# Mutating a nanobody against Immunity protein 22

Target, Immunity protein 22: MASNKQCFLVNIWIGIADENFGNYIDQDRYGDECAFCQDIGQRYDVDTFSVYVAENLVDLDDLIVEIPFSESYEDVLIGKCNEIGLTKANAYISILNEKLEIADKTKDFSGLRFIGTFYYYLPDEWSKNGVI

Starting nanobody binder, numbered sequentially rather than by an antibody scheme: QVQLQESGGGLVQAGGSLRLSCAASERSSNINFMGWYRQAPGKEREFVATISTHAFKLYADSVKGRFTISRDNAKNTVYLQMNSLKPEDTAVYYCAALIRYGRVFNDYWGQGTQVTVSS

The predicted pose of the binder on its target:
Amino acid sequence: MASNKQCFLVNIWIGIADENFGNYIDQDRYGDECAFCQDIGQRYDVDTFSVYVAENLVDLDDLIVEIPFSESYEDVLIGKCNEIGLTKANAYISILNEKLEIADKTKDFSGLRFIGTFYYYLPDEWSKNGVI
Amino acid sequence: QVQLQESGGGLVQAGGSLRLSCAASERSSNINFMGWYRQAPGKEREFVATISTHAFKLYADSVKGRFTISRDNAKNTVYLQMNSLKPEDTAVYYCAALIRYGRVFNDYWGQGTQVTVSS
Repeated sequence: MASNKQCFLVNIWIGIADENFGNYIDQDRYGDECAFCQDIGQRYDVDTFSVYVAENLVDLDDLIVEIPFSESYEDVLIGKCNEIGLTKANAYISILNEKLEIADKTKDFSGLRFIGTFYYYLPDEWSKNGVI
Repeated sequence: QVQLQESGGGLVQAGGSLRLSCAASERSSNINFMGWYRQAPGKEREFVATISTHAFKLYADSVKGRFTISRDNAKNTVYLQMNSLKPEDTAVYYCAALIRYGRVFNDYWGQGTQVTVSS
């Protein structure tokens, strides 16, 4: 039976940001020549784009809770990170509500790896369940 | 225990503007998302907009381009600027917050503020 809950997409990168990471994602400065934008094949919507870089490496659990709506997908995300041996990280990128056509999902994204595309639900679905 | 206080509702003519505010009693470091939902008479409550601590924003399709959500982290306050209002926007608007305590997430709701858009 198909769910009648409204669900949405989130695309996630996690890893250890290198020193060029800030320039890599800077769509405002570089426009269409933004390297991250070229790697994902499009400009990103600043409203649904989220990025975080911690000063030091952290446990994945602590990083993932900062990703938008991670309650919906954190178990699957952690599982995928473990599968590829990703045990240390300080940074994430998330892009919501886009179906991205990434030509090479295994490439280096300025120290981050593309983990995958996941589903999330809006906050009112969380309050209806009353559980976290 | 967080408390949410909405303000800014009222009566406005179609095409007009209103600005809603929602102040939270708890410090912003614990609040992952704040946002707005609305409920018109006889309809289910629907999502309007949300904003995260990292300035991520999400809008319902029905309001994108007309509504703008913003956040003042120092004041633990979220604003909803509503422009080009239509009679269809008539509803009680509820502020909501998703708050993390450790690994436990709780949602909190305000009492609601009425927005009425006359034709």

Every structure and every effect on binding described here was predicted by computation, not measured.

## The arginines of CDR3

The first variant, R103T, replaced Arg103 in the binder's CDR3 loop, which formed a salt bridge with target Glu74. Under R103T, the interface was predicted to become weaker, and the starting design remained the running best. The variant could not be placed reliably on the target. Threonine is short and uncharged, so loss of the salt bridge was the likely cause.

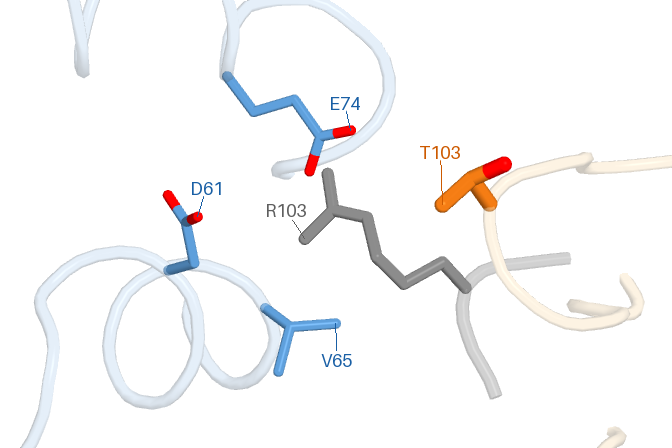
R103T near target Asp61, Val65 and Glu74, with the old side chain in gray, the new one in orange and target residues in blue. Throughout, dashed lines are the polar contacts of just the one model drawn; the text follows the consensus of the predictions, so the two can differ.

R100N changed a nearby arginine that only grazed target Val65. Predicted binding under this mutation was impaired. No dependable model of the complex emerged, and so slight a contact did not explain the loss, although positive charge may have helped near this acidic surface.

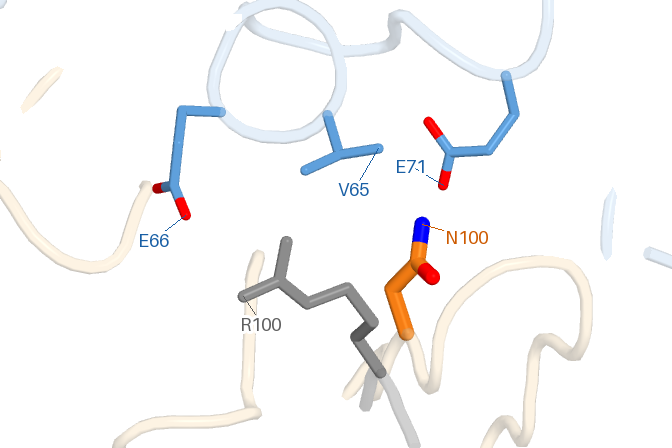
R100N laid onto the earlier design's pose, with target Val65, Glu66 and Glu71.

R103A cut the partner of target Glu74 back to a methyl group. With this mutation, the binder was expected to hold the target more loosely. Its bound position was uncertain. Polar threonine and nonpolar alanine had both fallen short, suggesting that position 103 needed arginine's charge, its reach or both.

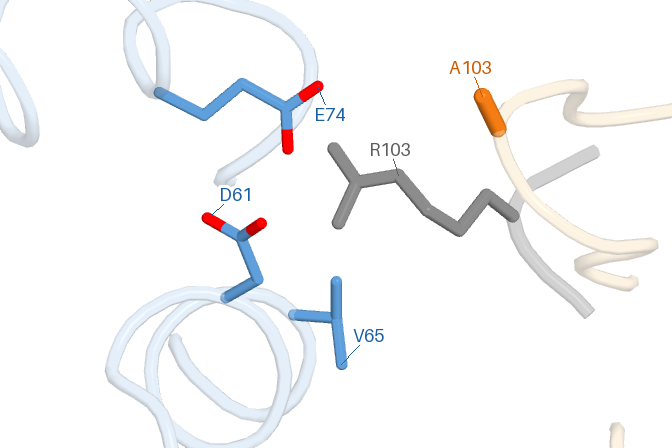
R103A laid onto the earlier design's pose, with target Asp61, Val65 and Glu74.

## CDR2 and its surroundings

In the binder's CDR2, H54N replaced a histidine that rested against target Tyr52 and hydrogen-bonded to target Glu66. For this variant, computed affinity fell relative to the running best. New contacts could not be assigned with confidence. Asparagine can form hydrogen bonds but has no aromatic ring, so histidine's packing probably mattered alongside its polarity.

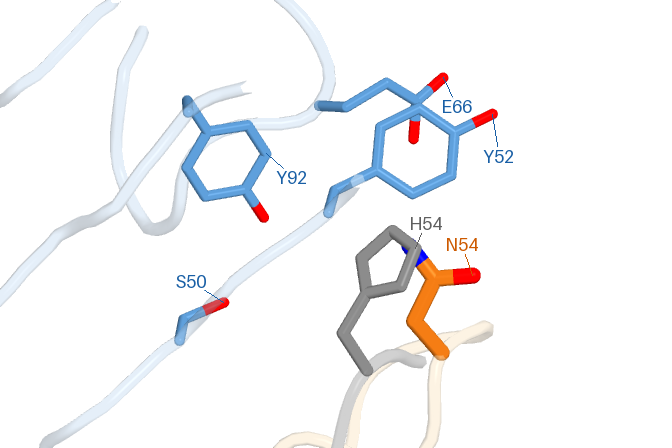
H54N with target Ser50, Tyr52, Glu66 and Tyr92.

K57Y altered binder Lys57, which lay against target Asp47 and shared a backbone-to-backbone hydrogen bond with it. Computationally, the binder carrying K57Y bound unfavorably compared with the running best. No clear binding geometry was found. A backbone bond requires no particular side chain, so the bulky ring may have hindered the close approach of the chains.

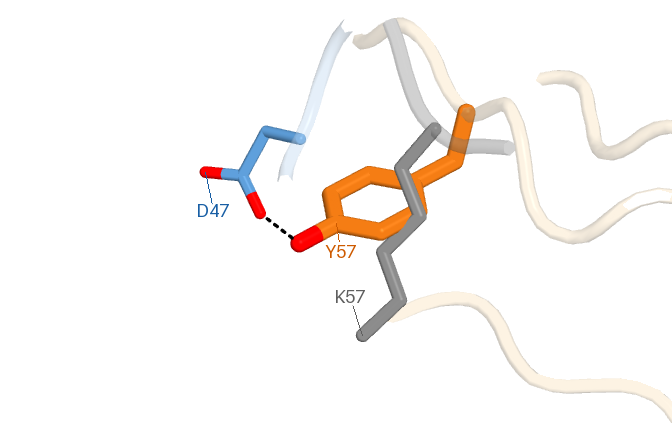
K57Y beside target Asp47.

L58V shortened binder Leu58, which packed against target Phe69. Assessed against the target, the variant showed a predicted loss in affinity, so the starting design still stood as the running best. The variant's placement was unresolved. Valine is hydrophobic too, but it branches closer to the backbone and may not have reached the aromatic ring.

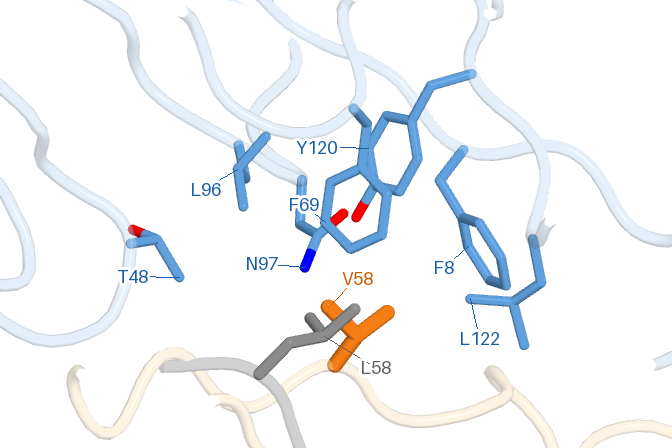
L58V among target residues including Phe69, Leu96 and Tyr120.

F56A removed the ring of binder Phe56, which touched target Thr48, Pro68, Phe69 and Leu96. Under F56A, the modelled interface became stronger, and this variant became the running best.

Ala56 kept only the contact with Pro68, but other binder residues adjusted. Ser52 now met target Pro68, His54 gained a backbone hydrogen bond to target Ser50, and Phe33 exchanged target Pro68 for Pro123, while Leu98 lost contact with target Trp126. The large ring had probably kept CDR2 from settling against the surface. A side chain can touch a good deal of the target and still be too big for its site.

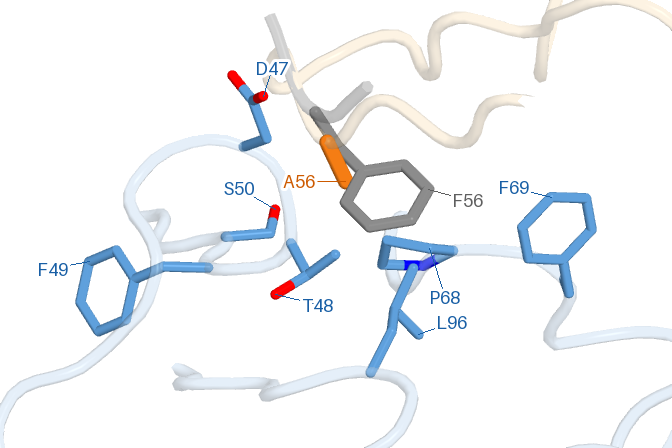
F56A with target residues including Thr48, Pro68, Phe69 and Leu96.

On that background, T53K replaced a threonine that only brushed target Glu66. Predicted binding was greatly improved, and the mutation was carried forward. Lys53 formed a salt bridge with Glu66, and binder Arg100 gained a hydrogen bond to target Ser70. Lysine's long, flexible chain apparently delivered a positive charge to a carboxylate that threonine could scarcely reach.

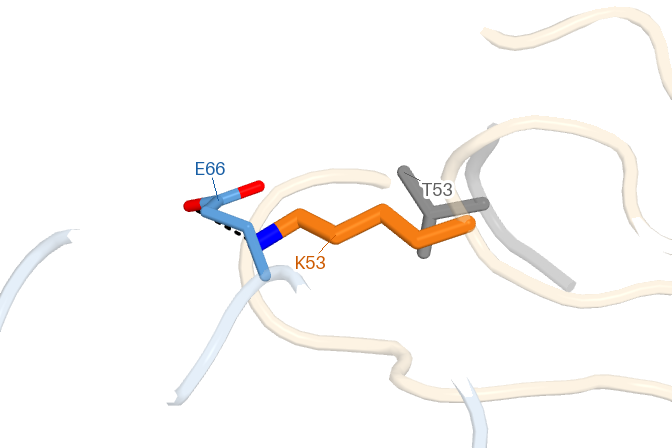
T53K beside target Glu66.

K53S then exchanged that lysine, paired with target Glu66, for serine. Once it carried K53S, the binder was predicted to bind far more loosely. The complex could not be modelled with confidence. Serine, like threonine, is short and neutral, which supported the inference that this position depended on a long, positive side chain.

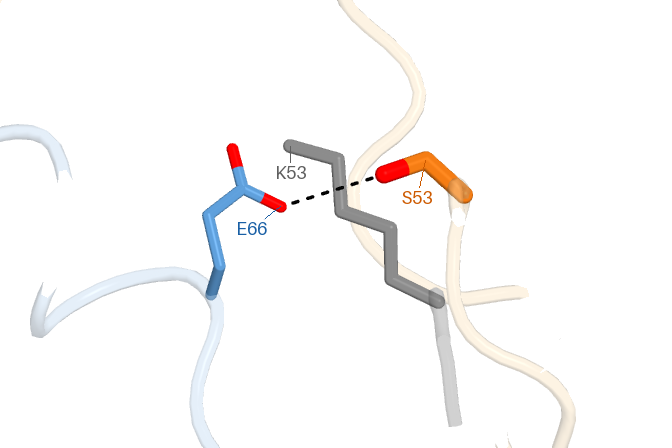
K53S beside target Glu66.

H54L changed binder His54, which by now packed against target Tyr52, Glu66 and Tyr92, hydrogen-bonded to Glu66 and made the backbone bond to Ser50. Computed affinity fell steeply relative to the running best. No trustworthy pose was obtained. Leucine offered bulk without side-chain hydrogen bonding, and asparagine had offered hydrogen bonding without a ring. The site seemed to favor histidine because it combined a flat packing surface with polar atoms.

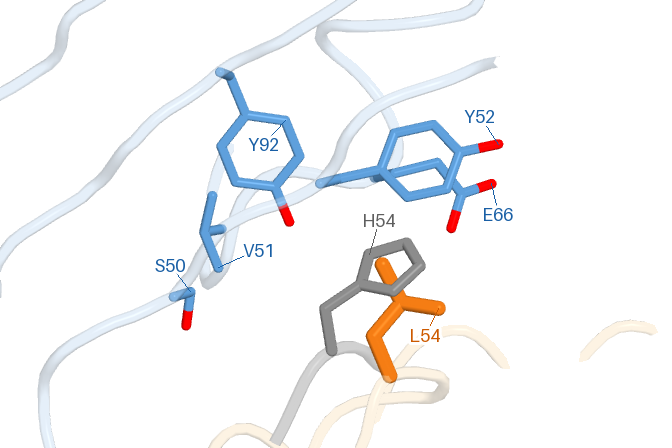
H54L with target Ser50, Val51, Tyr52, Glu66 and Tyr92.

The next variant combined F33I in CDR1 with A55D and K57V in CDR2. Phe33 had contacted target Phe69 and Pro123, Ala55 had skimmed target Asp47 and Phe49, and Lys57 had held its packing and backbone bond with target Asp47. Computationally, the triple mutant bound favorably compared with the running best and took its place.

Ile33 kept the contact with target Phe69 and met Trp126 instead of Pro123. Asp55 lay only lightly against target Val46, Asp47 and Phe49, while Val57 preserved the lysine's interactions with Asp47. Binder Asn32 lost a hydrogen bond to target Glu71. Better hydrophobic fit at position 33 was one possible reason for the gain, but no mutation could be credited alone. The variant did suggest that position 57 could do without a positive charge.

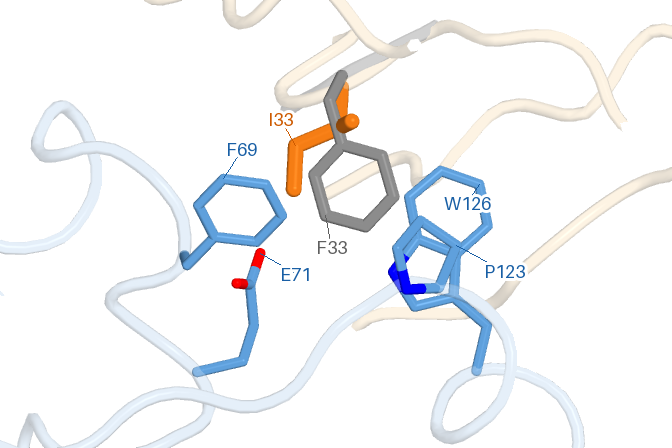
F33I with target Phe69, Glu71, Pro123 and Trp126.

## Across the CDR2 and CDR3 face

L58W, R100N and R103Y were introduced together. In the running best, Leu58 sat against target Phe69, Leu96 and Tyr120. Arg100 lay along target Val65 and Glu71, with a hydrogen bond to Ser70 and a salt bridge to Glu74, while Arg103 formed salt bridges with target Glu74 and Asp75. The variant showed a large predicted loss in affinity and was set aside.

Its orientation on the target remained undefined. Removing both arginines probably left the acidic patch without partners, and tryptophan may have crowded the leucine's site, but these effects could not be separated.

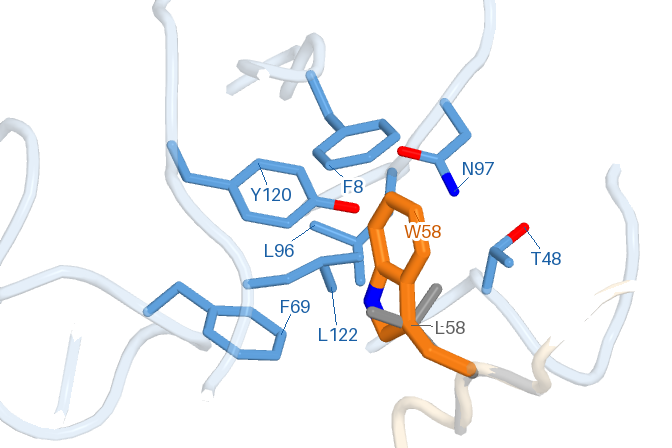
L58W laid onto the earlier design's pose, with target residues including Phe69, Leu96 and Tyr120.

S52R put a long, charged side chain in place of the binder serine that rested on target Pro68. Under S52R, the interface was predicted to become much weaker. No convincing bound arrangement resulted. There was probably too little room beside the proline for arginine, however well its charge suited an acidic target.

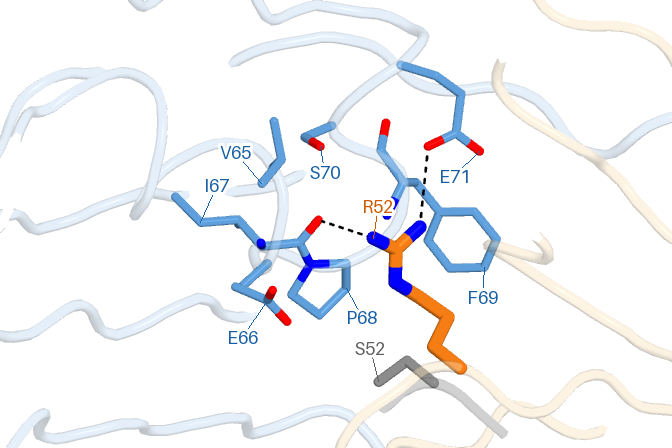
S52R beside the target segment from Val65 to Glu71.

A56H enlarged binder Ala56, which also touched target Pro68. Modelled binding was severely impaired. The new contacts were uncertain, but histidine and phenylalanine had now both fared worse than alanine, consistent with a site too tight for a ring.

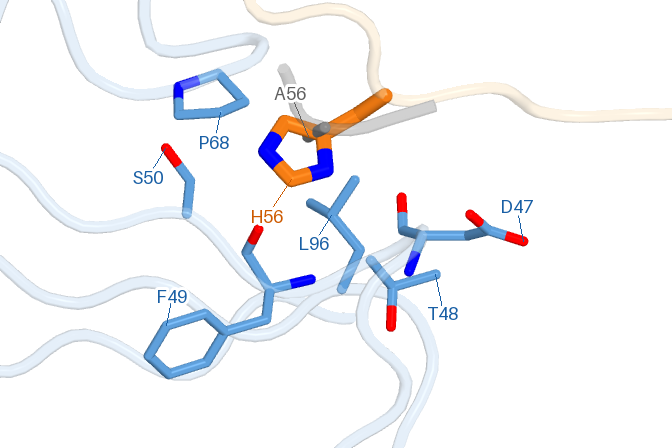
A56H with target residues including Thr48, Ser50, Pro68 and Leu96.

Another variant joined S52R with R100S and R103Y. It replaced the serine on target Pro68 and the arginines that between them engaged target Val65, Ser70, Glu71, Glu74 and Asp75. With these mutations, the binder was expected to bind much more loosely.

It took up a different pose, in which Arg52 formed salt bridges with target Glu71 and Asp124 and touched Pro123. Ser100 made no lasting contact, and Tyr103 lay against target Val76, Phe118 and Tyr119. These new interactions apparently did not make up for the arrangement that was lost.

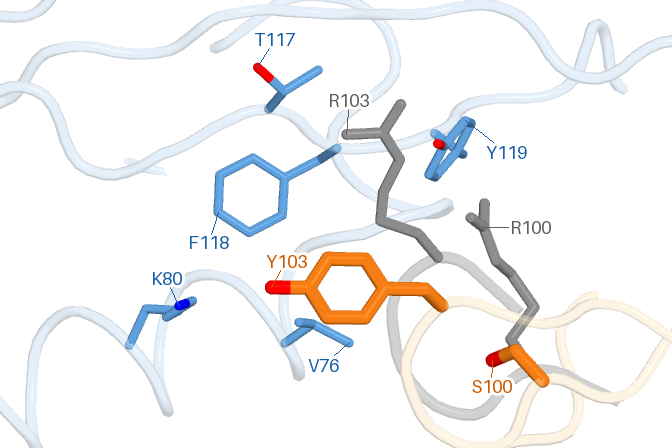
R103Y and R100S, with the old binder laid onto the new pose, near target Val76, Lys80, Thr117, Phe118 and Tyr119.

T50I, L58I and A97W were tried as a set. Thr50 had made glancing contact with target Phe69 and Pro123, Leu58 had packed against target Phe69, Leu96 and Tyr120, and Ala97 in CDR3 had no consistent target partner. Predicted affinity fell far below that of the running best.

Ile50 rested on target Phe69, Ile58 kept the leucine's partners, and Trp97 just reached target Trp126. Binder Asn32 regained its hydrogen bond to target Glu71. Binder His54 gained one to the backbone of target Glu66, but lost its bond to Ser50 and its packing against Tyr52 and Tyr92. Unseating His54 may have outweighed the added contacts, though the responsible mutation could not be identified.

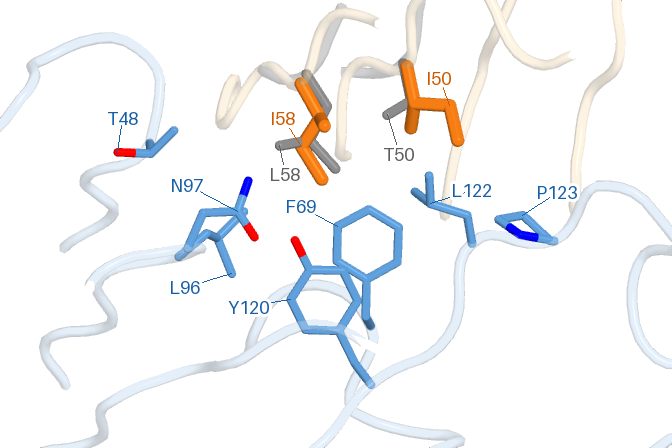
L58I and T50I with target residues including Phe69, Leu96, Tyr120 and Pro123.

R100E reversed the charge of the binder arginine that contacted target Val65, Ser70 and Glu71 and paired with Glu74. Computationally, this variant bound very unfavorably compared with the running best. It could not be positioned with any certainty. Glutamate would be expected to forfeit the salt bridge and be repelled by the nearby target carboxylates.

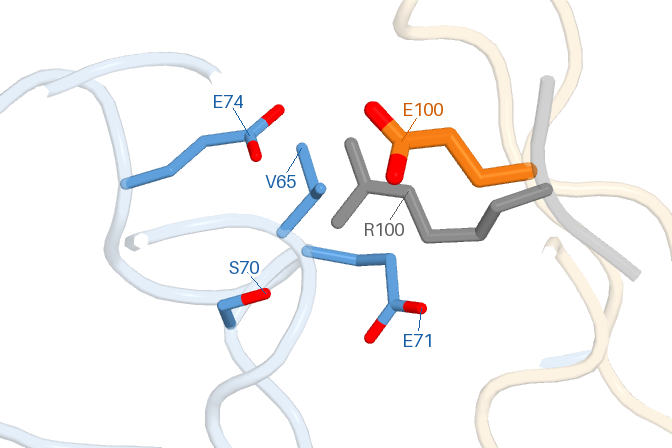
R100E laid onto the earlier design's pose, with target Val65, Ser70, Glu71 and Glu74.

## The whole interface

The best design overall carried F33I, T53K, A55D, F56A and K57V. It was predicted to bind far better than the starting nanobody, and its interface was modelled with confidence.

Final sequence: QVQLQESGGGLVQAGGSLRLSCAASERSSNINIMGWYRQAPGKEREFVATISKHDAVLYADSVKGRFTISRDNAKNTVYLQMNSLKPEDTAVYYCAALIRYGRVFNDYWGQGTQVTVSS

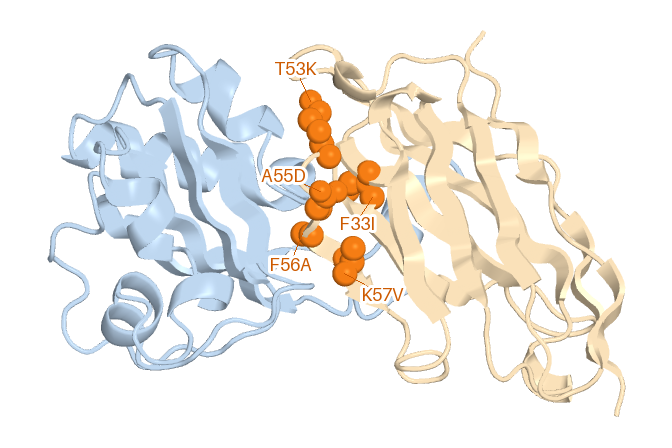
The final complex, with the target in pale blue, the binder in pale orange and the side chains that differ from the start as orange spheres.

Against this target, the predictions favored long, positive side chains facing acidic residues on the helices: binder Lys53 at target Glu66, Arg100 at Glu74, and Arg103 at Glu74 and Asp75. They favored histidine at binder position 54, where it could both pack against target Tyr52 and Tyr92 and hydrogen-bond to Glu66. Around target Phe69, the best design used medium-sized hydrophobic residues, Leu58 and Ile33, and it kept the backbone bond from Val57 to target Asp47, although Ile33 and Val57 were tested only in combination.

Beside target Pro68, the predictions favored small residues, serine at binder position 52 and alanine at 56. They disfavored bulk at those positions, tyrosine at 57, a shorter side chain at 58, changes that disturbed His54, and loss of the positive charges at 53, 100 and 103.